User: The target is a Prochlorococcus protein of the 4-hydroxybenzoyl-CoA thioesterase family.

Target sequence: MKKIWKINKVVLPQHSDHAGVMWHGTYFNWLEEGRIDALSKAGINYVDLTNYGFEMPLIETSVKYIKPLLLGEKITIETQFNISKSPKIKIYSKFVNESKNVLTKAEVTLTLINKNNFSIIRNRPDFISNAFLELNG

Starting minibinder sequence: HRIRFEAAARFSFEDRPLTAEEFRLYLLAQHTPPFLDLLGEALRALSEARTPEEREAIQAEYAAKFREFLAEFGRRLRQ

Backbone model:
């Protein structure tokens, strides 16, 4: 059974652009916060990852915009990982309000790379593979 | 202006292999507001595409815009 990792947010005026329209970057900032929080809980904070010479760039994104995020809404960001021997890491997220309505679904694909020479990491060090096993649940 | 709801979009940054320099610049730029704005623009355009051919054209257009963005980002870093 796959683990569901969770963080909580509240929609604030700062999440809108100058014209009062939801800034699209908010979606990606929250997706990133969700996966970084999960990674930390699984034993790797992002600073450790980058200090050891790794990066996880986003290479593909898919977003389904179901309903708007409304000012004052409390949003749970649910994140699940699908990590295999493949160098591509698939991450599935939902933004869910207090009424349990799904407002957004997203899929992002990351790769694990050496940040200095940009090669794909195919043999994960133990600290990464152990954390990835925990992320999968 | 507004995000189109009841819609979906998919964008890939790897329509062709990025060069090592493009990857280096991408790692530096990917979290910046201008980069995220361009990504949002791409996803909005893709959500409005009506045919597979339109999606392919928009994908190619924005892949080129991202590479151009990275090249300009790199020129500004050297200043």
């Amino acid at each position: 059974m796959k683990k569901i990792w969770k963080i909580n947010k509240v929609v604030l005026p700062q999440h809108s652009d100058h014209a009062g329209v939801m800034w699209h970057g908010t979606y990606f900032n929250w997706l990133e916060e969700g996966r970084i929080d999960a990674l930390s809980k699984a034993g790797i904070n992002y600073v450790d990852l980058t200090n050891y010479g790794f990066e996880m760039p986003l290479i593909e994104t898919s977003v389904k915009y179901i309903k708007p995020l409304l000012l004052g809404e409390k949003i749970t960001i649910e994140t699940q990982f699908n990590i295999s021997k493949s160098p591509k890491i698939k991450i599935y997220s939902k933004f869910v309000n207090e009424s349990k309505n799904v407002l957004t679904k997203a899929e992002v694909t990351l790769t694990l790379i050496n940040k200095n020479n940009f090669s794909i990491i195919r043999n994960r060090p133990d600290f990464i593979s152990n954390a990835f096993l925990e992320l999968n649940g | 202006h507004r995000i189109r709801f009841e819609a979906a979009a998919r964008f890939s940054f790897e329509d062709r292999p990025l060069t090592a320099e493009e990857f280096r610049l991408y790692l530096l730029a990917q979290h910046t507001p201008p980069f995220l704005d361009l990504l949002g623009e791409a996803l909005r355009a893709l959500s409005e595409a009506r045919t597979p051919e339109e999606r392919e054209a928009i994908q190619a257009e924005y892949a080129a815009k991202f590479r151009e963005f990275l090249a300009e980002f790199g020129r500004r870093l050297r200043q």

Reply: All structures and binding effects here are predictions, not measurements, and may be mistaken.

User: What does F13Q do to the binder?

Reply: F13Q scores far below the starting design. The binder's loop residue F13 rests against target L58 and I59 and makes a backbone hydrogen bond with I59. With glutamine, the model finds no reliable placement, which suggests that this greasy patch needs a nonpolar partner. The start remains the current lead.

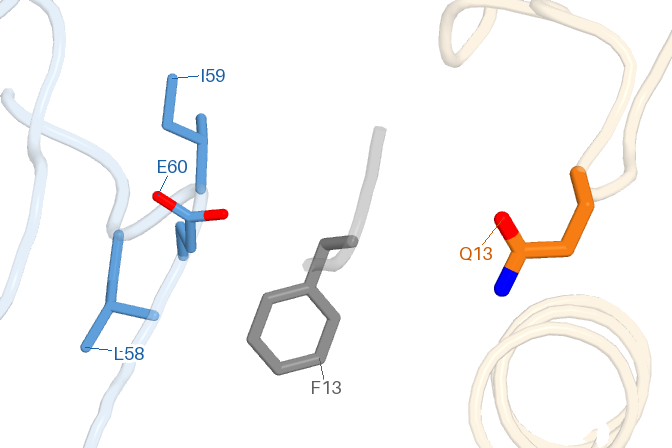
F13Q is overlaid on the starting pose near target L58, I59 and E60, with the old side chain gray, the new one orange and target residues blue. Dashes in these pictures mark polar contacts in a single prediction; the text counts only contacts that most of the models share.

User: What about A20Y+L27M?

Reply: This mutant is much less likely to bind, by the model. In the binder's first helix, A20 grazes target F118, while L27 nestles among target E55, P57, I113 and F118. No dependable pose remains. Tyrosine may crowd the site, or methionine may fit it poorly.

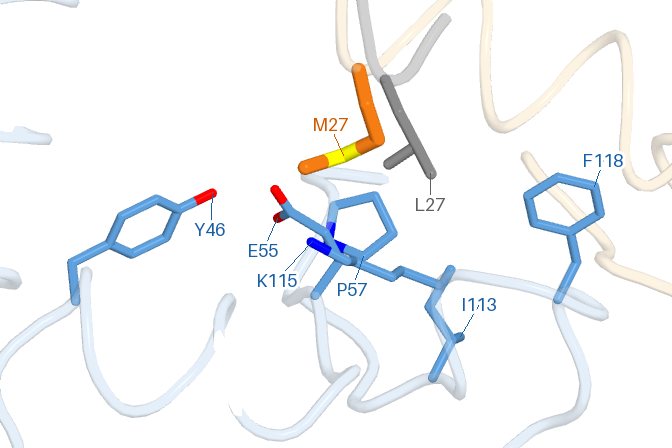
L27M is overlaid on the lead's pose near target E55, P57, I113 and F118.

User: And R4L+A8W?

Reply: R4L+A8W is far inferior by the score. Binder loop residue R4 only brushes target Y65, and A8, on the binder's strand, lies against target K64. The mutant's placement is uncertain. Tryptophan could be too bulky for the paired strands, though its effect is not isolated.

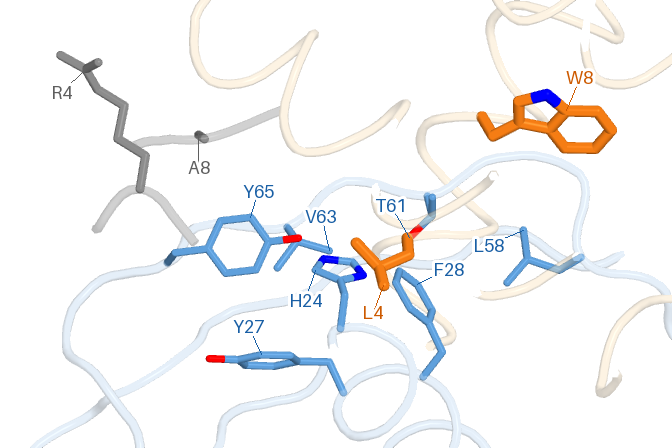
R4L+A8W is overlaid on the lead's pose, with target residues including V63 and Y65.

User: How does E6R+P33L fare?

Reply: It scores about level with the current lead and is not kept. Binder strand position 6 loses its backbone hydrogen bond to target Y65, while L33, in the second helix, gains a contact with target N29 that proline lacked. The pose shifts, breaking further strand pairing but adding hydrogen bonds from binder Q30 and D37 to the target backbone. Gains and losses may cancel.

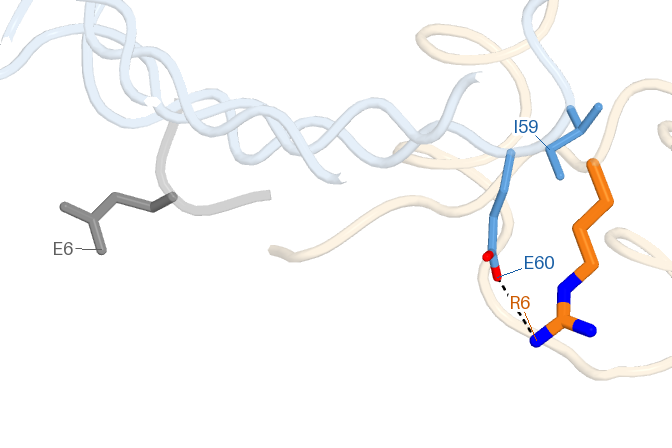
E6R appears near target I59 and E60, with the old binder overlaid on the new pose.

User: What happens with F5V+R24M?

Reply: The modelled interface deteriorates sharply. Binder loop residue F5 spreads across target Y65, I66, K67 and P68, and R24, in the first helix, leans on target F118. The mutant has no clear pose. Valine probably covers less surface, but either swap could be responsible.

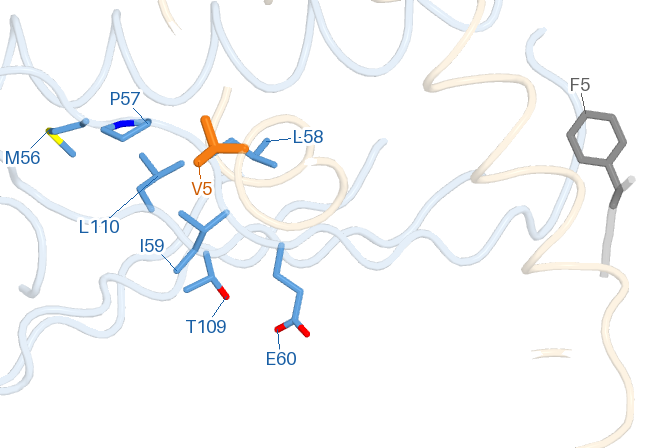
F5V is overlaid on the lead's pose, with target residues including P57, L58 and I59.

User: What about R2W+L27A?

Reply: R2W+L27A scores far below the current lead. Binder loop residue R2 touches target V21, and L27 fills the patch around target P57 and I113. Alanine would probably leave a gap there, although the mutant cannot be placed reliably and tryptophan may contribute.

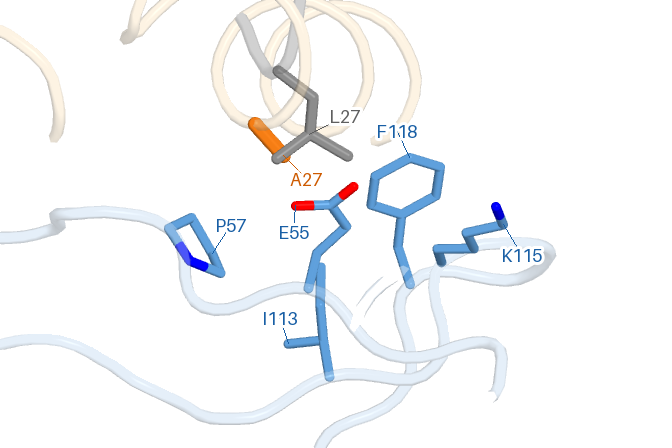
L27A is shown with target E55, P57, I113, K115 and F118.

User: And F13I+L27K?

Reply: This pair is inferior by the score. Binder I13 keeps the contact with target L58 and the backbone bond to I59, but no longer packs against I59. Binder K27 forms a salt bridge with target E55 while giving up P57, I113 and F118. The charge pair seems not to repay the lost nonpolar packing.

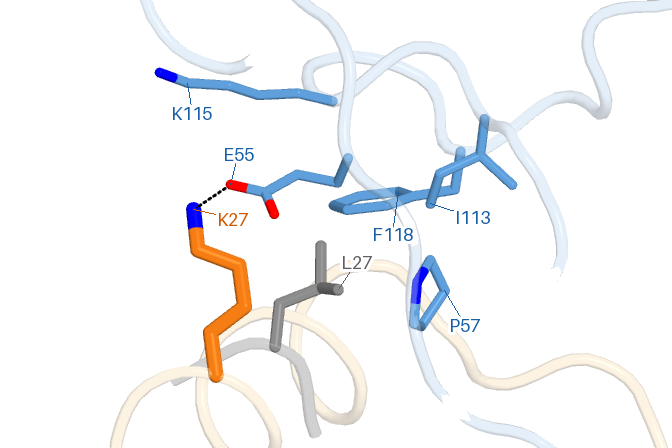
L27K is shown with target E55, P57, I113, K115 and F118.

User: What does R24S do?

Reply: R24S makes binding much less likely, by the model. Binder R24 lies against the ring of target F118, and with serine no convincing pose emerges. This lone swap suggests that arginine's reach or its flat, charged tip matters beside that ring.

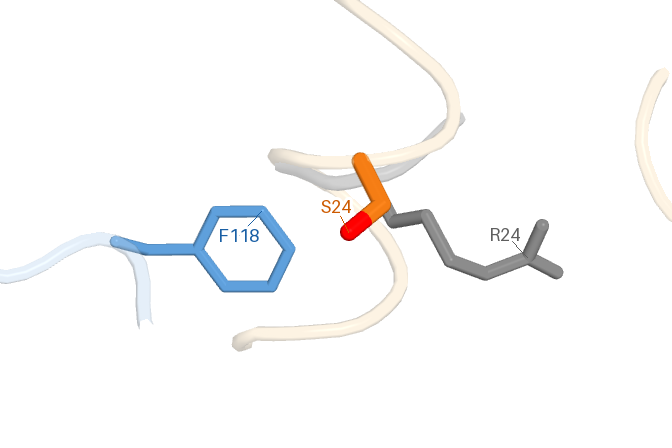
R24S is overlaid on the lead's pose beside target F118.

User: How about E14R+L27K?

Reply: The mutant is far inferior by the score. Binder loop residue E14 contacts target I59, and L27 covers the patch around target P57, but the mutant's contacts are uncertain. L27K retains a pose when paired with F13I, so the charge reversal at 14 may add harm.

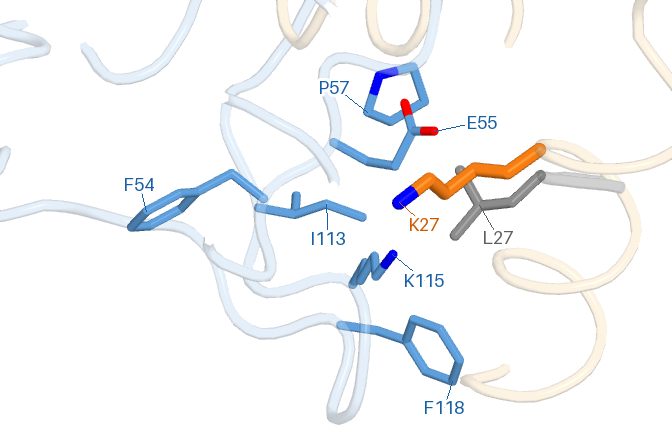
L27K is overlaid on the lead's pose near target E55, P57, I113 and F118.

User: What about L43M?

Reply: L43M scores far above the current lead and takes its place. In the binder's second helix, L43 touches target F28 and T61. Methionine keeps both and also reaches target V63. Its longer, flexible chain probably fills this largely nonpolar space more completely.

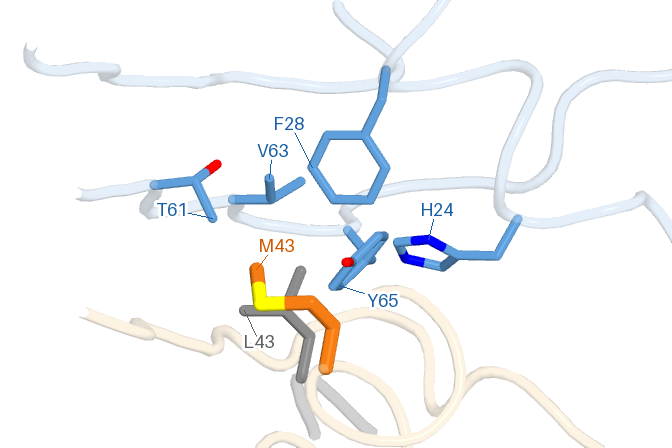
L43M is shown with target H24, F28, T61, V63 and Y65.

User: And E6D+R10A?

Reply: The modelled interface deteriorates relative to the L43M lead. On the binder's strand, R10 lies against target E60 and S62 and forms a salt bridge with E60, whereas alanine makes no lasting contact. Binder D6 also loses the backbone bond to target Y65. Both losses plausibly loosen the strand.

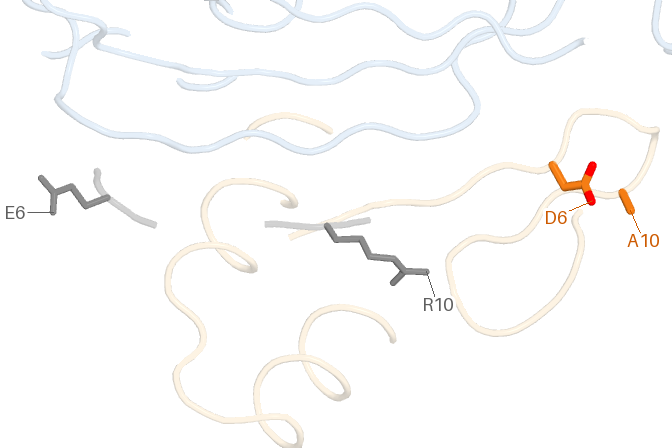
E6D+R10A is shown with the old binder overlaid on the new pose and no target residue near enough to draw.

User: How does R4G+A8M compare?

Reply: It scores below the current lead. Binder position 4 still skims target Y65, and M8 meets target K64 as alanine does, so the contacts do not explain the drop.

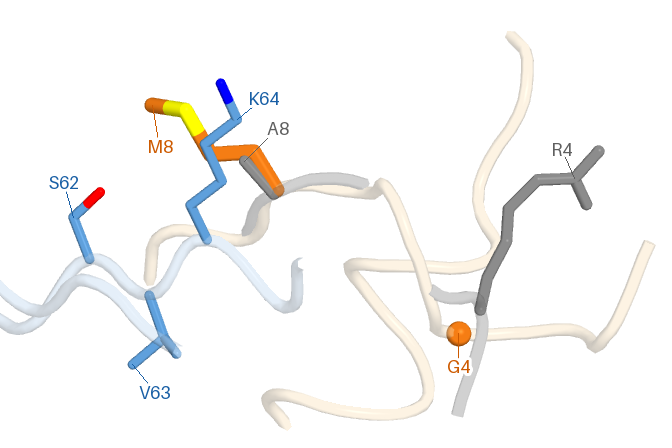
R4G+A8M is shown with target S62, V63 and K64.

User: What happens with G40L+M43W?

Reply: By the model, this mutant is far less likely to bind. In the binder's second helix, G40 sits just within reach of target H24 and F28, while M43 fits against target F28, T61 and V63. Enlarging both leaves no reliable pose, perhaps because the helix can no longer approach closely.

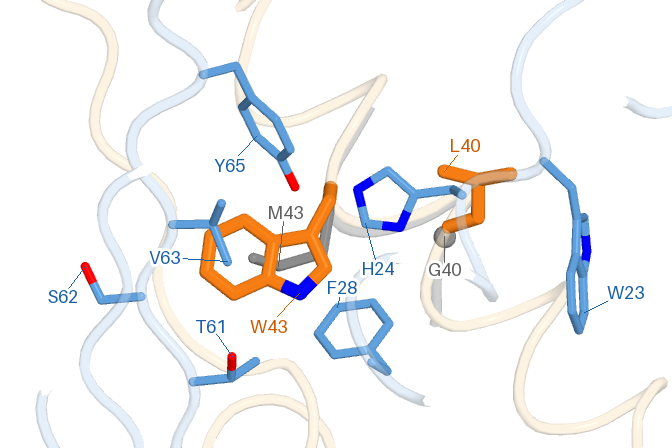
G40L+M43W is overlaid on the lead's pose near target H24, F28, T61 and V63.

User: What about A8T+L36H?

Reply: A8T+L36H is superior by the score and joins L43M in the current lead. In the binder's second helix, L36 touches only target F28. Histidine keeps that contact, adds target N29 and E32, and hydrogen-bonds to N29. Binder T8 only grazes the target strand, loosening the contact with K64, while binder H31 gains a hydrogen bond to target E55. A polar ring plausibly suits the mixed surface facing position 36, but neither swap is tested alone.

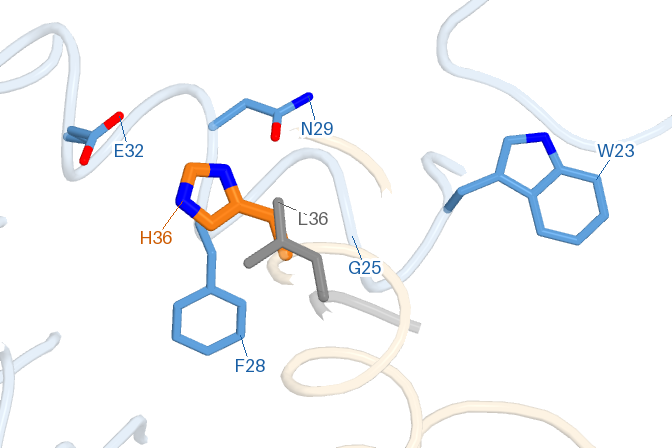
L36H is shown with target W23, G25, F28, N29 and E32.

User: And R10W?

Reply: With R10W, the modelled interface deteriorates. Tryptophan trades the salt bridge to target E60 for contact with I59 and a hydrogen bond to the L58 backbone. The pose shifts, and binder I3 leaves target H24, Y27 and Y65. Together with the mutant containing R10A, this suggests that the charge pair helps position the strand.

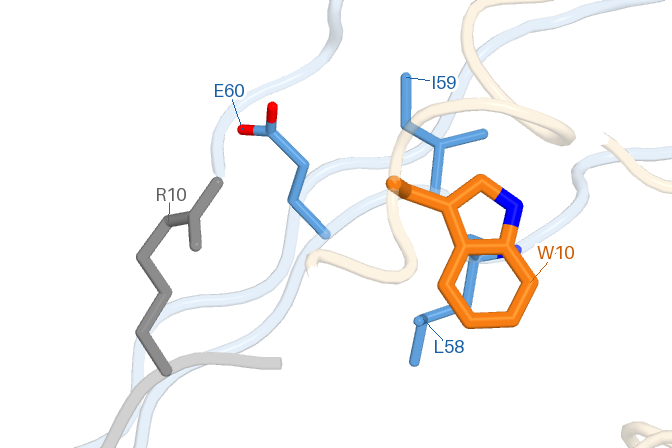
R10W appears near target L58, I59 and E60, with the old binder overlaid on the new pose.

User: What does R16V+R44A do?

Reply: It is more likely to bind, by the model, and both swaps enter the current lead. Binder loop position 16 has no stable target contact before or after, and position 44, in the second helix, touches target H24 either way. Binder Q30 replaces Y26 against target P57, but the contacts offer no clear reason for the gain.

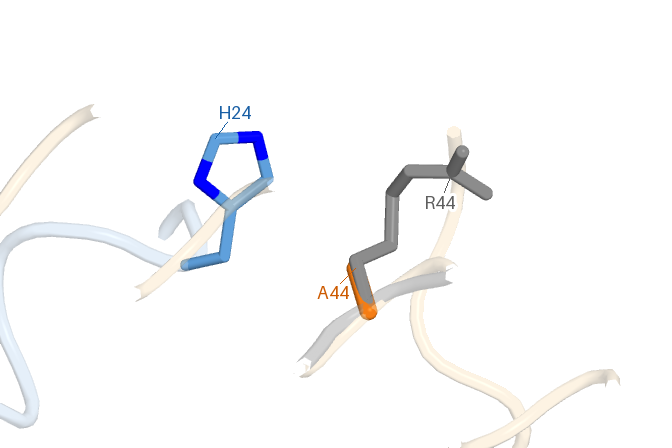
R44A is shown beside target H24.

User: How about F5Y+E6G?

Reply: The score is essentially unchanged, so the current lead stays. Binder Y5 covers target Y65 through P68 just as phenylalanine does, suggesting that either ring serves. Binder G6 retains the bond to target Y65, which uses only backbone atoms.

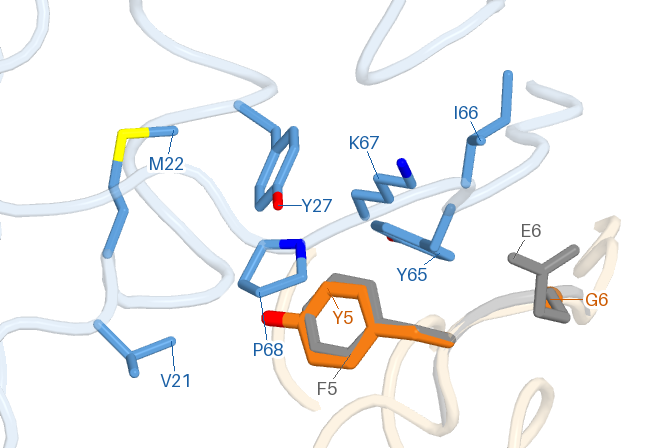
F5Y+E6G is shown with target residues including Y65, I66, K67 and P68.

User: And I3W+H36K?

Reply: I3W+H36K is inferior by the score. In the binder's opening loop, W3 keeps target H24 and Y65 but loses Y27. Binder K36 exchanges the hydrogen bond to target N29 for a salt bridge with target E32, and binder H31 stops packing against E32. Another salt bridge appears between binder E6 and target K64, yet the added charge pairs apparently do not offset the losses.

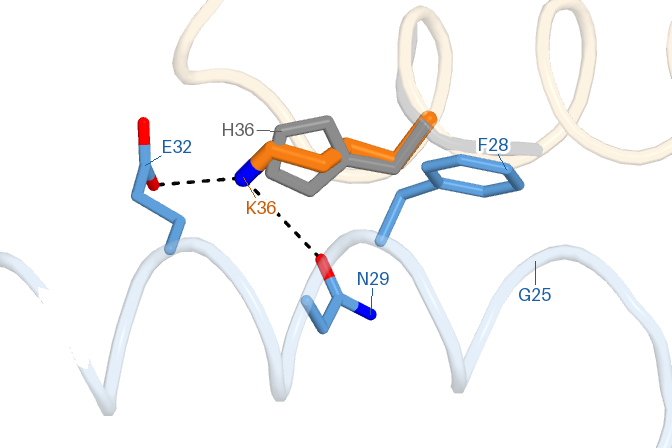
H36K is shown with target G25, F28, N29 and E32.

User: Which design comes out best, and what does this target want?

Reply: The best is A8T+R16V+L36H+L43M+R44A, which scores far above the start and has a confidently predicted interface.

Its sequence: HRIRFEATARFSFEDVPLTAEEFRLYLLAQHTPPFHDLLGEAMAALSEARTPEEREAIQAEYAAKFREFLAEFGRRLRQ

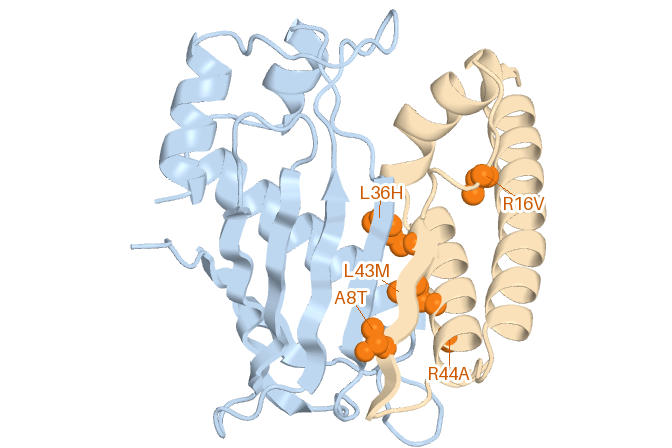
The final complex shows the target in pale blue and the binder in pale orange, with side chains that differ from the start as orange spheres.

The predictions favor a binder strand and adjoining loop whose backbone pairs with target I59, T61, V63 and Y65. Around that pairing, they favor arginine at binder position 10 facing target E60, an aromatic ring at 5, and nonpolar I3 and F13.

In the binder's first helix, they favor R24 against target F118, leucine at 27 on the patch around target P57 and I113, and H31 hydrogen-bonding to target E32 and E55. In the second, they favor flexible, nonpolar methionine at 43 reaching target V63 and, less certainly, histidine at 36 bonding to target N29.

The modelled results argue against glutamine at binder position 13, a short polar residue at 24, removing the charge at 10, and enlarging 40 and 43 together. Mutants that gain a salt bridge while losing existing packing or hydrogen bonds are also predicted to fare worse.